Fitting a minibinder to a bacterial flavin reductase

How does a small protein grip a surface where positively charged arginines surround nonpolar side chains? It must bury the oily groups while leaving the charges either paired or in water. This site on a bacterial FMN-binding flavin reductase domain protein poses that problem to a 74-residue minibinder.

Target sequence: MDTRALRQCLGRFTTGVTVVTCRDGDRVHGITVNSFTSVSLEPPLVLVSIARSAKACELLAERSFAVNILGAHQRELALHFAGRPQGGLEIPWEDGRLAPRLAGCLAYLECSPWQAYNGGDHVLYLGRVEAFSHGDGEPLVFFAGVLGPLGEVGQEVLSRQVR

Starting binder: SPEWTEENRIKYDANQHLGPVWDYAEATGDPELFQMGMEGDVLAVLAYLGEVNLELAALVERILREARERAAAQ

Backbone model:
């Protein structure tokens, strides 16, 4: 299997960007994830797919977590929680009902753990939605390896294809 | 948990030290390398860099070696 070609193919499926957040003892933990999907409305279920090499796999099976859907202005948060710290970035932590959240996001979903499934080199974590909210704004988008506002991502990807 | 193996802890540790790789990915506009970084896939990063930037590949190998040494010292 050509993993590079598969990764490129999968990248054609445009997504929003989330940061999944939970407590880790006295500290908070977050991880940037774009492999998020809704699963069910009754019961209200969502799914995130987390790499087994992520610390979140130690944490999420038995802990409540929040899915923070990022707005266009939050590229630095996405980079930070993807393992590239941003100097001078203040992380806008806030307390949620079940889990820590990030302030200023396009939406959030606070989840209790529902089920974890083997997904090969990932684990699929289903969460039962216990609280949620959304606001106005434009999404942060990931498409073909480019992260940014919706209109800018499309133009950047097209300019790289036209040579 | 059974998913948090020593091998996965080593990969996680190594991934926390890839700042120079992410600087390179941003500077060159390399979307494939950027995507691997967003996924935290340090072995894919190493394999890719071995084809496009041998100096950074050597850095990633050292980072992995040091992460293994830290794990062995526990």
């Amino acid at each position: 299997m050509d993993t590079r070609a598969l990764r490129q193919c999968l990248g054609r499926f445009t997504t929003g960007v989330t940061v999944v957040t939970c407590r880790d003892g006295d500290r908070v933990h977050g991880i940037t994830v774009n492999s998020f999907t809704s699963v069910s409305l009754e019961p209200p279920l969502v799914l995130v797919s987390i790499a087994r090499s992520a610390k979140a796999c130690e944490l999420l099976a038995e802990r409540s977590f929040a899915v923070n859907i990022l707005g266009a202005h939050q590229r630095e948060l996405a980079l930070h929680f993807a393992g590239r710290p941003q100097g001078g970035l203040e992380i806008p932590w806030e307390d949620g009902r079940l889990a820590p959240r990030l302030a200023g996001c396009l939406a959030y979903l606070e989840c209790s753990p529902w089920q974890a499934y083997n997904g090969g080199d990932h684990v699929l974590y289903l969460g039962r939605v216990e609280a949620f909210s959304h606001g106005d704004g434009e999404p942060l988008v990931f498409f073909a390896g480019v992260l940014g506002p919706l209109g800018e991502v499309g133009q950047e990807v097209l300019s790289r294809q036209v040579r | 948990s059974p998913e948090w193996t020593e091998e996965n802890r080593i990969k996680y540790d190594a991934n926390q030290h890839l700042g120079p790789v992410w600087d390179y990915a941003e500077a060159t506009g390399d979307p494939e390398l950027f995507q691997m970084g967003m996924e935290g896939d340090v072995l894919a990063v190493l394999a890719y860099l071995g084809e496009v930037n041998l100096e950074l590949a050597a850095l990633v190998e050292r980072i992995l070696r040091e992460a293994r040494e830290r794990a062995a010292a526990q």

All structures and effects here come from computer prediction, not measurement. Each round changes one binder residue in the template, the best design so far.

Problem. Y12, in the binder's first helix, lies against target A54 and K55. Does Y12→W improve predicted binding?

Solution. Yes, and W12 enters the template. It keeps both contacts and reaches target H29, while binder S1 gains a hydrogen bond to the target's C57 backbone. The larger ring probably covers more surface.

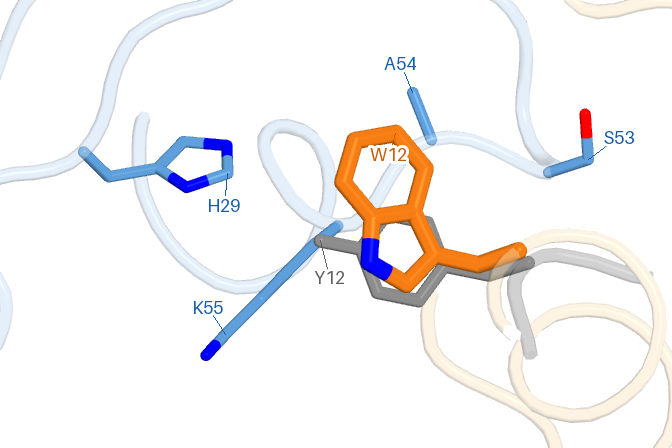
Y12→W beside target H29, A54 and K55, with the old side chain gray, the new one orange and target residues blue. Throughout, dashed lines are the polar contacts of just the one model drawn; a bond that most other predictions lack is treated as absent in the text.

Problem. F34, in the second helix, nestles against target L79, F142 and L147. Which way does F34→Y shift predicted affinity?

Solution. Sharply downward, so F34 stays. The variant cannot be placed reliably on the target. Its added hydroxyl may be costly to bury among nonpolar side chains.

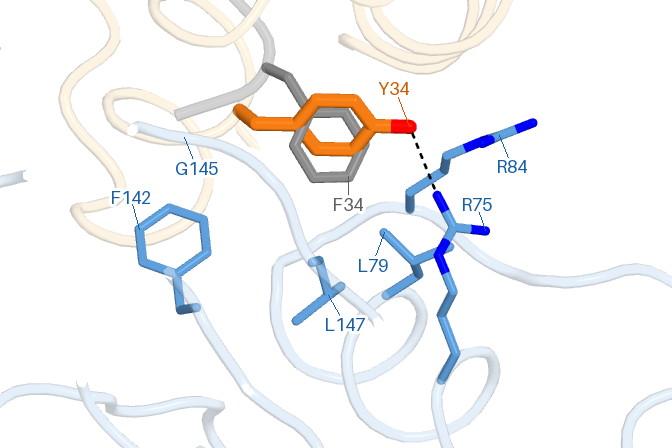
F34→Y with target L79, F142 and L147.

Problem. P31, at the start of the second helix, touches target G145. What consequence does P31→N have for binding?

Solution. Modelled binding becomes stronger, and N31 is carried forward. It keeps the contact and hydrogen-bonds to target R160, although binder S1 loses its bond to target C57. A small polar residue may suit this spot better than proline.

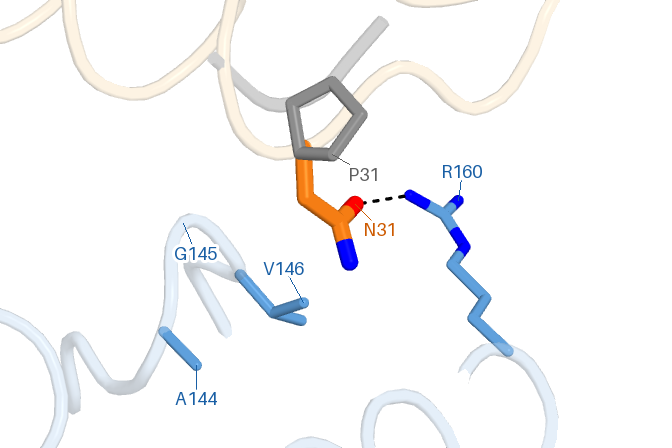
P31→N with target G145 and R160.

Problem. M36, in the second helix, rests on target R7. Pick the word for the M36→Q variant's predicted binding: stronger or weaker?

Solution. Much weaker, so M36 remains. No dependable binding geometry emerges. Methionine may cover the hydrocarbon stem of the arginine in a way that polar glutamine cannot.

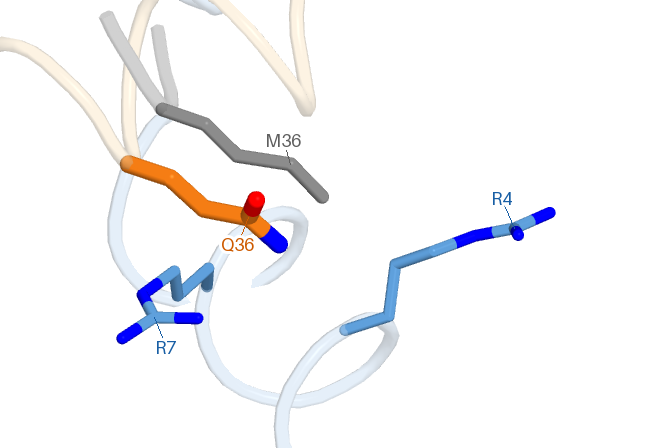
M36→Q with target R4 and R7.

Problem. G37, in the second helix, only grazes target A82. Does G37→L improve predicted binding?

Solution. Yes, greatly, and L37 joins the template. It too only grazes target A82. Binder S1 regains its bond to target C57, and binder E39 loses its packing against target R7. These contacts do not explain so large a gain; replacing flexible glycine may steady the helix or fill space within the binder.

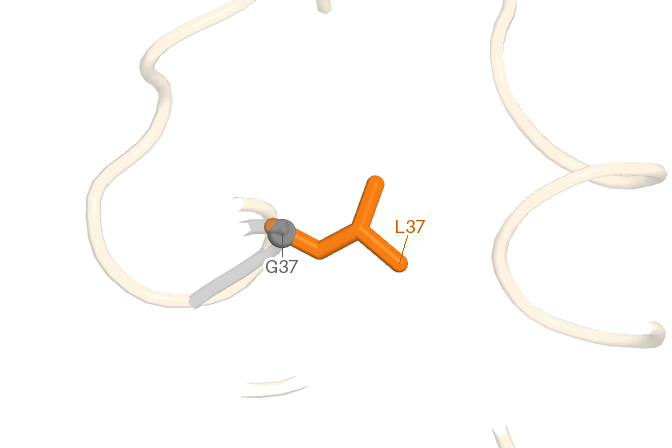
G37→L, with no target residue near enough to draw.

Problem. G29, in the loop before the second helix, hydrogen-bonds through its backbone to target R160. Predict how G29→S shifts affinity.

Solution. Steeply downward in the model, so G29 stays. The variant has no trustworthy placement. The loop may need a backbone shape that glycine adopts most easily.

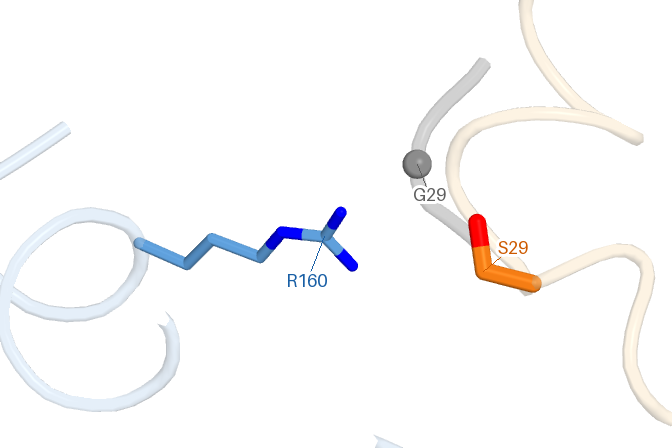
G29→S near target R160, with the variant laid onto the earlier design's pose.

Problem. E3, in the opening loop, forms a salt bridge with target R52 and touches target V123. What does E3→W do to binding?

Solution. Predicted binding is essentially unchanged, and E3 is retained. Tryptophan lies against target R52, N118 and V123, so broader packing perhaps offsets the lost charge pair.

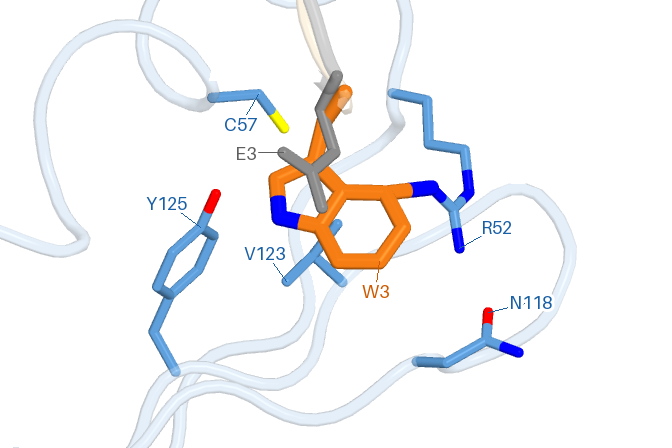
E3→W with target R52, N118 and V123.

Problem. Binder F34 contacts target L79, F142 and L147. Is predicted binding stronger or weaker with F34→I?

Solution. Weaker, and the template stands. Isoleucine loses all three contacts and meets target G145 instead, while binder E39 packs against target R7 again. The shorter, branched side chain probably cannot span the patch.

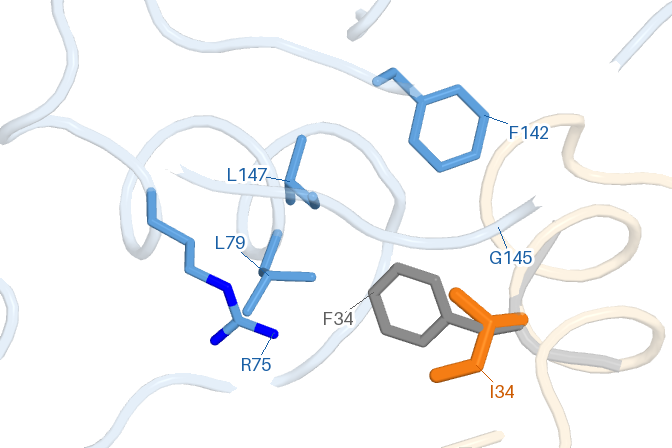
F34→I with target L79, F142, G145 and L147.

Problem. Binder N31 touches target G145 and hydrogen-bonds to target R160. Does N31→D improve predicted binding?

Solution. No, it is roughly neutral, so N31 stays. Aspartate keeps the packing and forms a salt bridge with target R160, but binder G29 loses its bond to that arginine, as does S1 to target C57. Gains and losses may cancel.

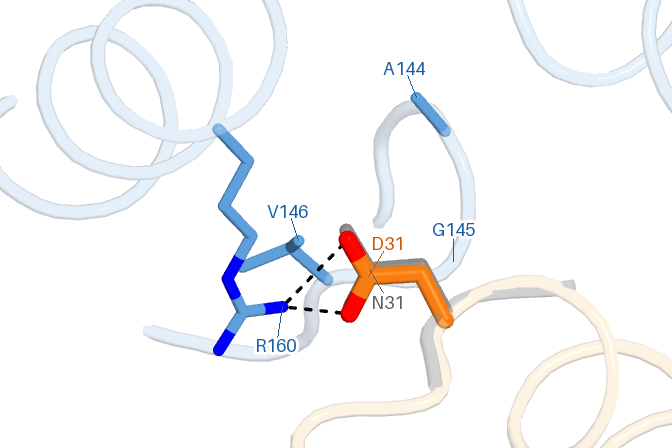
N31→D with target G145 and R160.

Problem. Binder loop residue D30 just brushes target R160. In which direction does D30→S shift affinity?

Solution. Neither; computed affinity holds about level, and D30 remains. Serine makes no consistent target contact, and binder S1 lets go of target C57 and E58. The aspartate apparently contributes little from this distance.

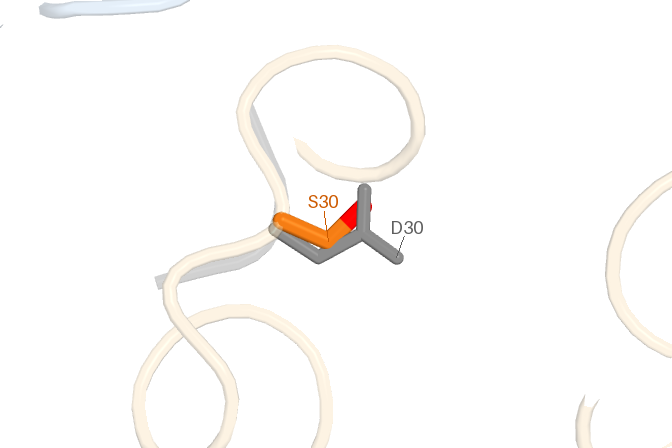
D30→S, with no target residue near enough to draw.

Problem. Binder E3 pairs with target R52 and touches target V123. What consequence does E3→Q have for binding?

Solution. Practically none is predicted, and the template stands. Glutamine only skims target R52 and C57, and binder S1 loses its bond to the latter. The salt bridge seems dispensable, perhaps because water competes for both charges.

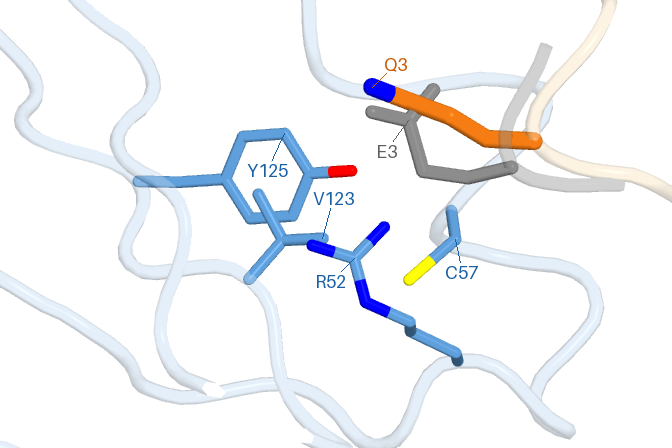
E3→Q with target R52, C57 and V123.

Problem. E32, in the second helix, makes a salt bridge with target R4 and a hydrogen bond to target Q8. Is the E32→Q variant's predicted binding stronger or weaker?

Solution. Neither; it is about equal, and E32 stays. Glutamine simply rests against target Q8, while binder S1 leaves target E58. Binder E51 also pairs with target R4 in the template, which may make this bridge redundant.

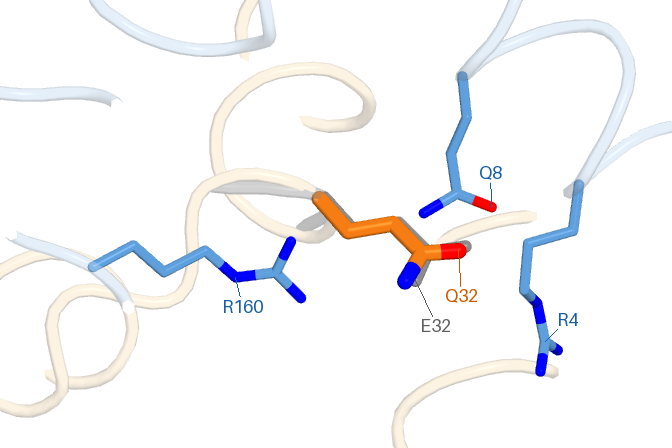
E32→Q with target R4, Q8 and R160.

Problem. In the template, now carrying N31 and L37, F34 still sits against target L79, F142 and L147. Does F34→Y improve predicted binding here?

Solution. No, it makes modelled binding worse, and F34 is kept. Tyrosine hydrogen-bonds to target R75 but gives up the nonpolar contacts. Satisfying the hydroxyl probably draws the ring off the patch, a loss that the new bond does not repay.

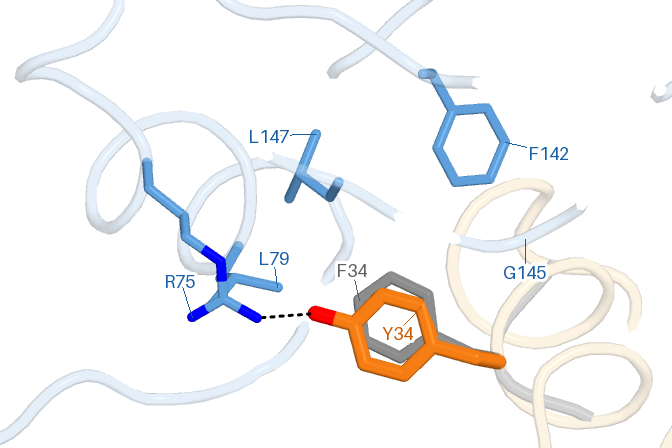
F34→Y with target R75, L79, F142 and L147.

Problem. Binder N31 lies against target G145 and R160, hydrogen-bonding to the arginine. Predict how N31→T shifts affinity.

Solution. In neither direction; expected affinity is about the same, and N31 remains. Threonine keeps the packing without the hydrogen bond, and binder S1 loses its bond to target C57. The earlier gain here may therefore owe more to replacing proline than to bonding with the arginine.

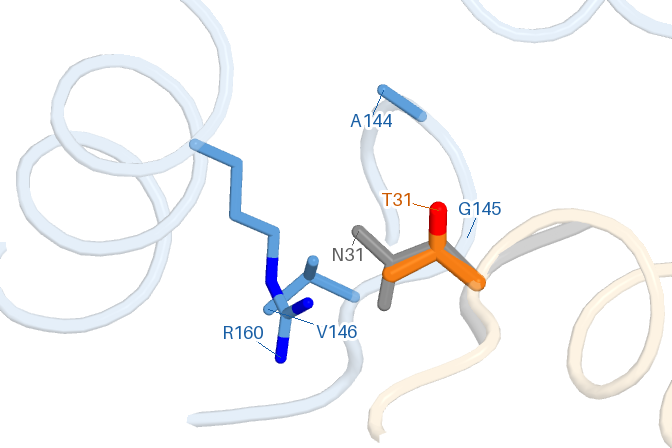
N31→T with target G145 and R160.

Problem. K11, in the first helix, leans on target S53. What does K11→M do to binding?

Solution. Predicted binding hardly moves, so K11 stays. Methionine scarcely reaches target S53. Binder W4 trades a hydrogen bond to target E58 for bonds to the target backbone at S53 and A54, and binder S1 releases target C57. These exchanges may balance out.

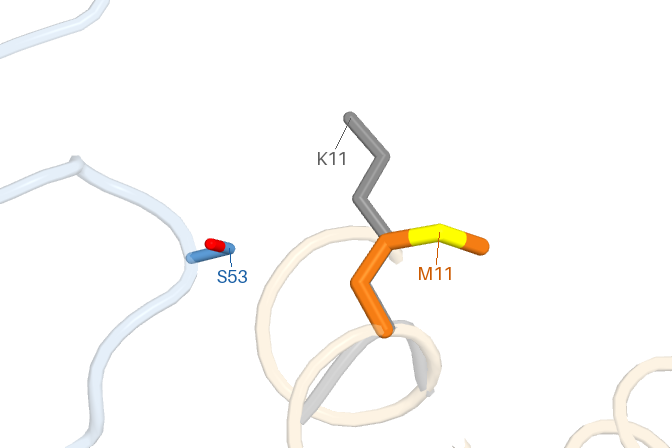
K11→M with target S53.

Problem. Binder E32 bonds to target R4 and Q8. Pick the word for predicted binding after E32→D: stronger or weaker?

Solution. Neither, and the template stands. The shorter acid touches and hydrogen-bonds to target Q8 but loses the salt bridge, while binder E39 regains packing on target R7. Again the bridge appears to matter little.

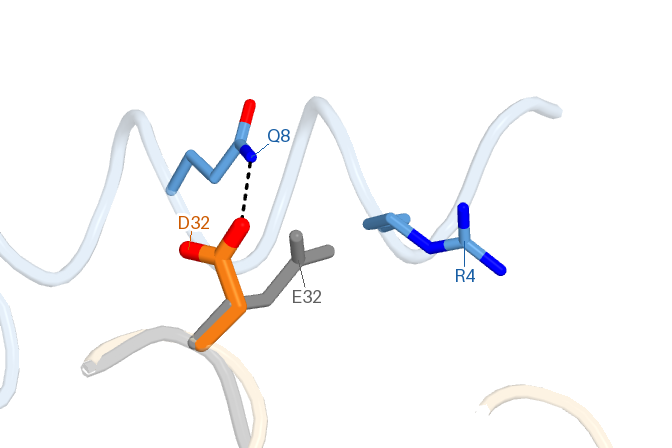
E32→D with target R4 and Q8.

Problem. The ring of binder F34 meets target L79, F142 and L147. Does F34→L improve predicted binding?

Solution. No, computed binding worsens, so F34 stays. Leucine makes only glancing contact with target G145. Binder S1 detaches from target C57 and E58, while binder E39 settles against target R7. Being nonpolar seems insufficient without the ring's reach and flat shape.

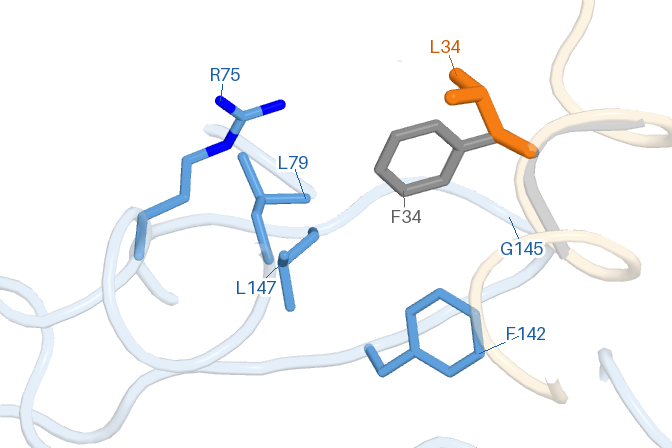
F34→L with target L79, F142, G145 and L147.

Problem. Binder E32 offers a negative charge to target R4 and a hydrogen bond to target Q8. Which way does E32→K shift affinity?

Solution. Neither way appreciably in the prediction, and E32 is retained. Lysine lies against target Q8. Binder M36 and D41 gain packing on target R4 and R7 respectively, and binder S1 loses its bond to target C57. Tolerance of a reversed charge suggests a position largely open to water.

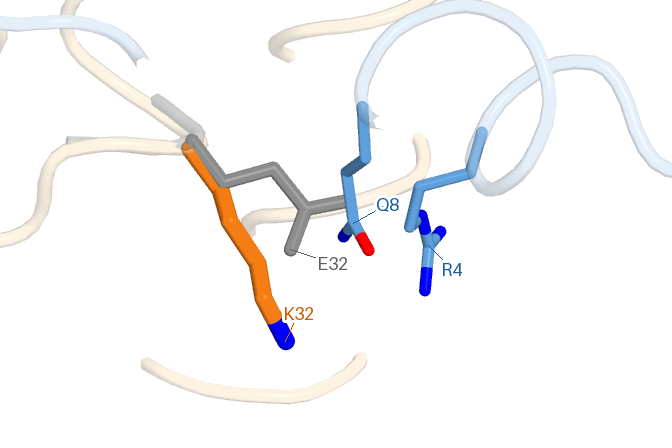
E32→K with target R4 and Q8.

Problem. S1, at the binder's tip, hydrogen-bonds to the target's C57 backbone and touches target E58. What consequence does S1→A have for binding?

Solution. Modelled binding is about unchanged, and S1 stays. Alanine has no lasting target contact, while binder W4 switches its hydrogen bonding from target E58 to the backbone of target S53 and A54. The serine's bond, which comes and goes across rounds, is probably minor.

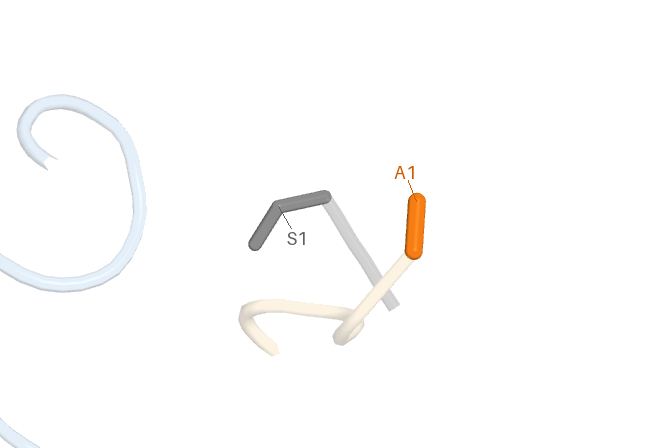
S1→A, with the old binder laid onto the new pose and no target residue near enough to draw.

The best design carries Y12→W + P31→N + G37→L. It has a confidently modelled interface and is predicted to bind far better than the starting binder.

Final binder: SPEWTEENRIKWDANQHLGPVWDYAEATGDNELFQMLMEGDVLAVLAYLGEVNLELAALVERILREARERAAAQ

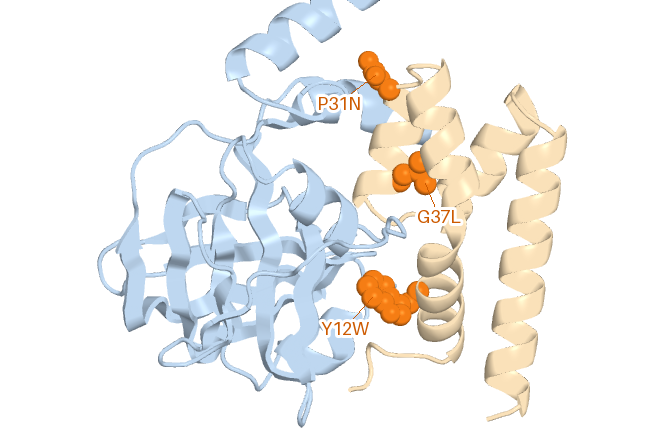
The final complex, with the target pale blue, the binder pale orange and the side chains that differ from the start as orange spheres.

The predictions favor phenylalanine at binder position 34, working beside M38 on the target's nonpolar patch of L79, F142 and L147. They also favor tryptophan at 12 against target H29, A54 and K55, methionine at 36 against target R7, and, near target R160, glycine at 29 with a small polar residue at 31. Leucine at 37 gives the largest gain, probably by supporting the binder's own fold.

Binder acids meet the surrounding arginines: D23 and E26 pair with target R84, E39 and D41 with target R7, and E51 with target R4, although no round tests their worth. Binder positions 1, 3, 11, 30 and 32 tolerate the changes tried, so a modelled salt bridge or hydrogen bond is not necessarily an important one. The predictions argue against tyrosine, isoleucine or leucine at 34, glutamine at 36 and serine at 29.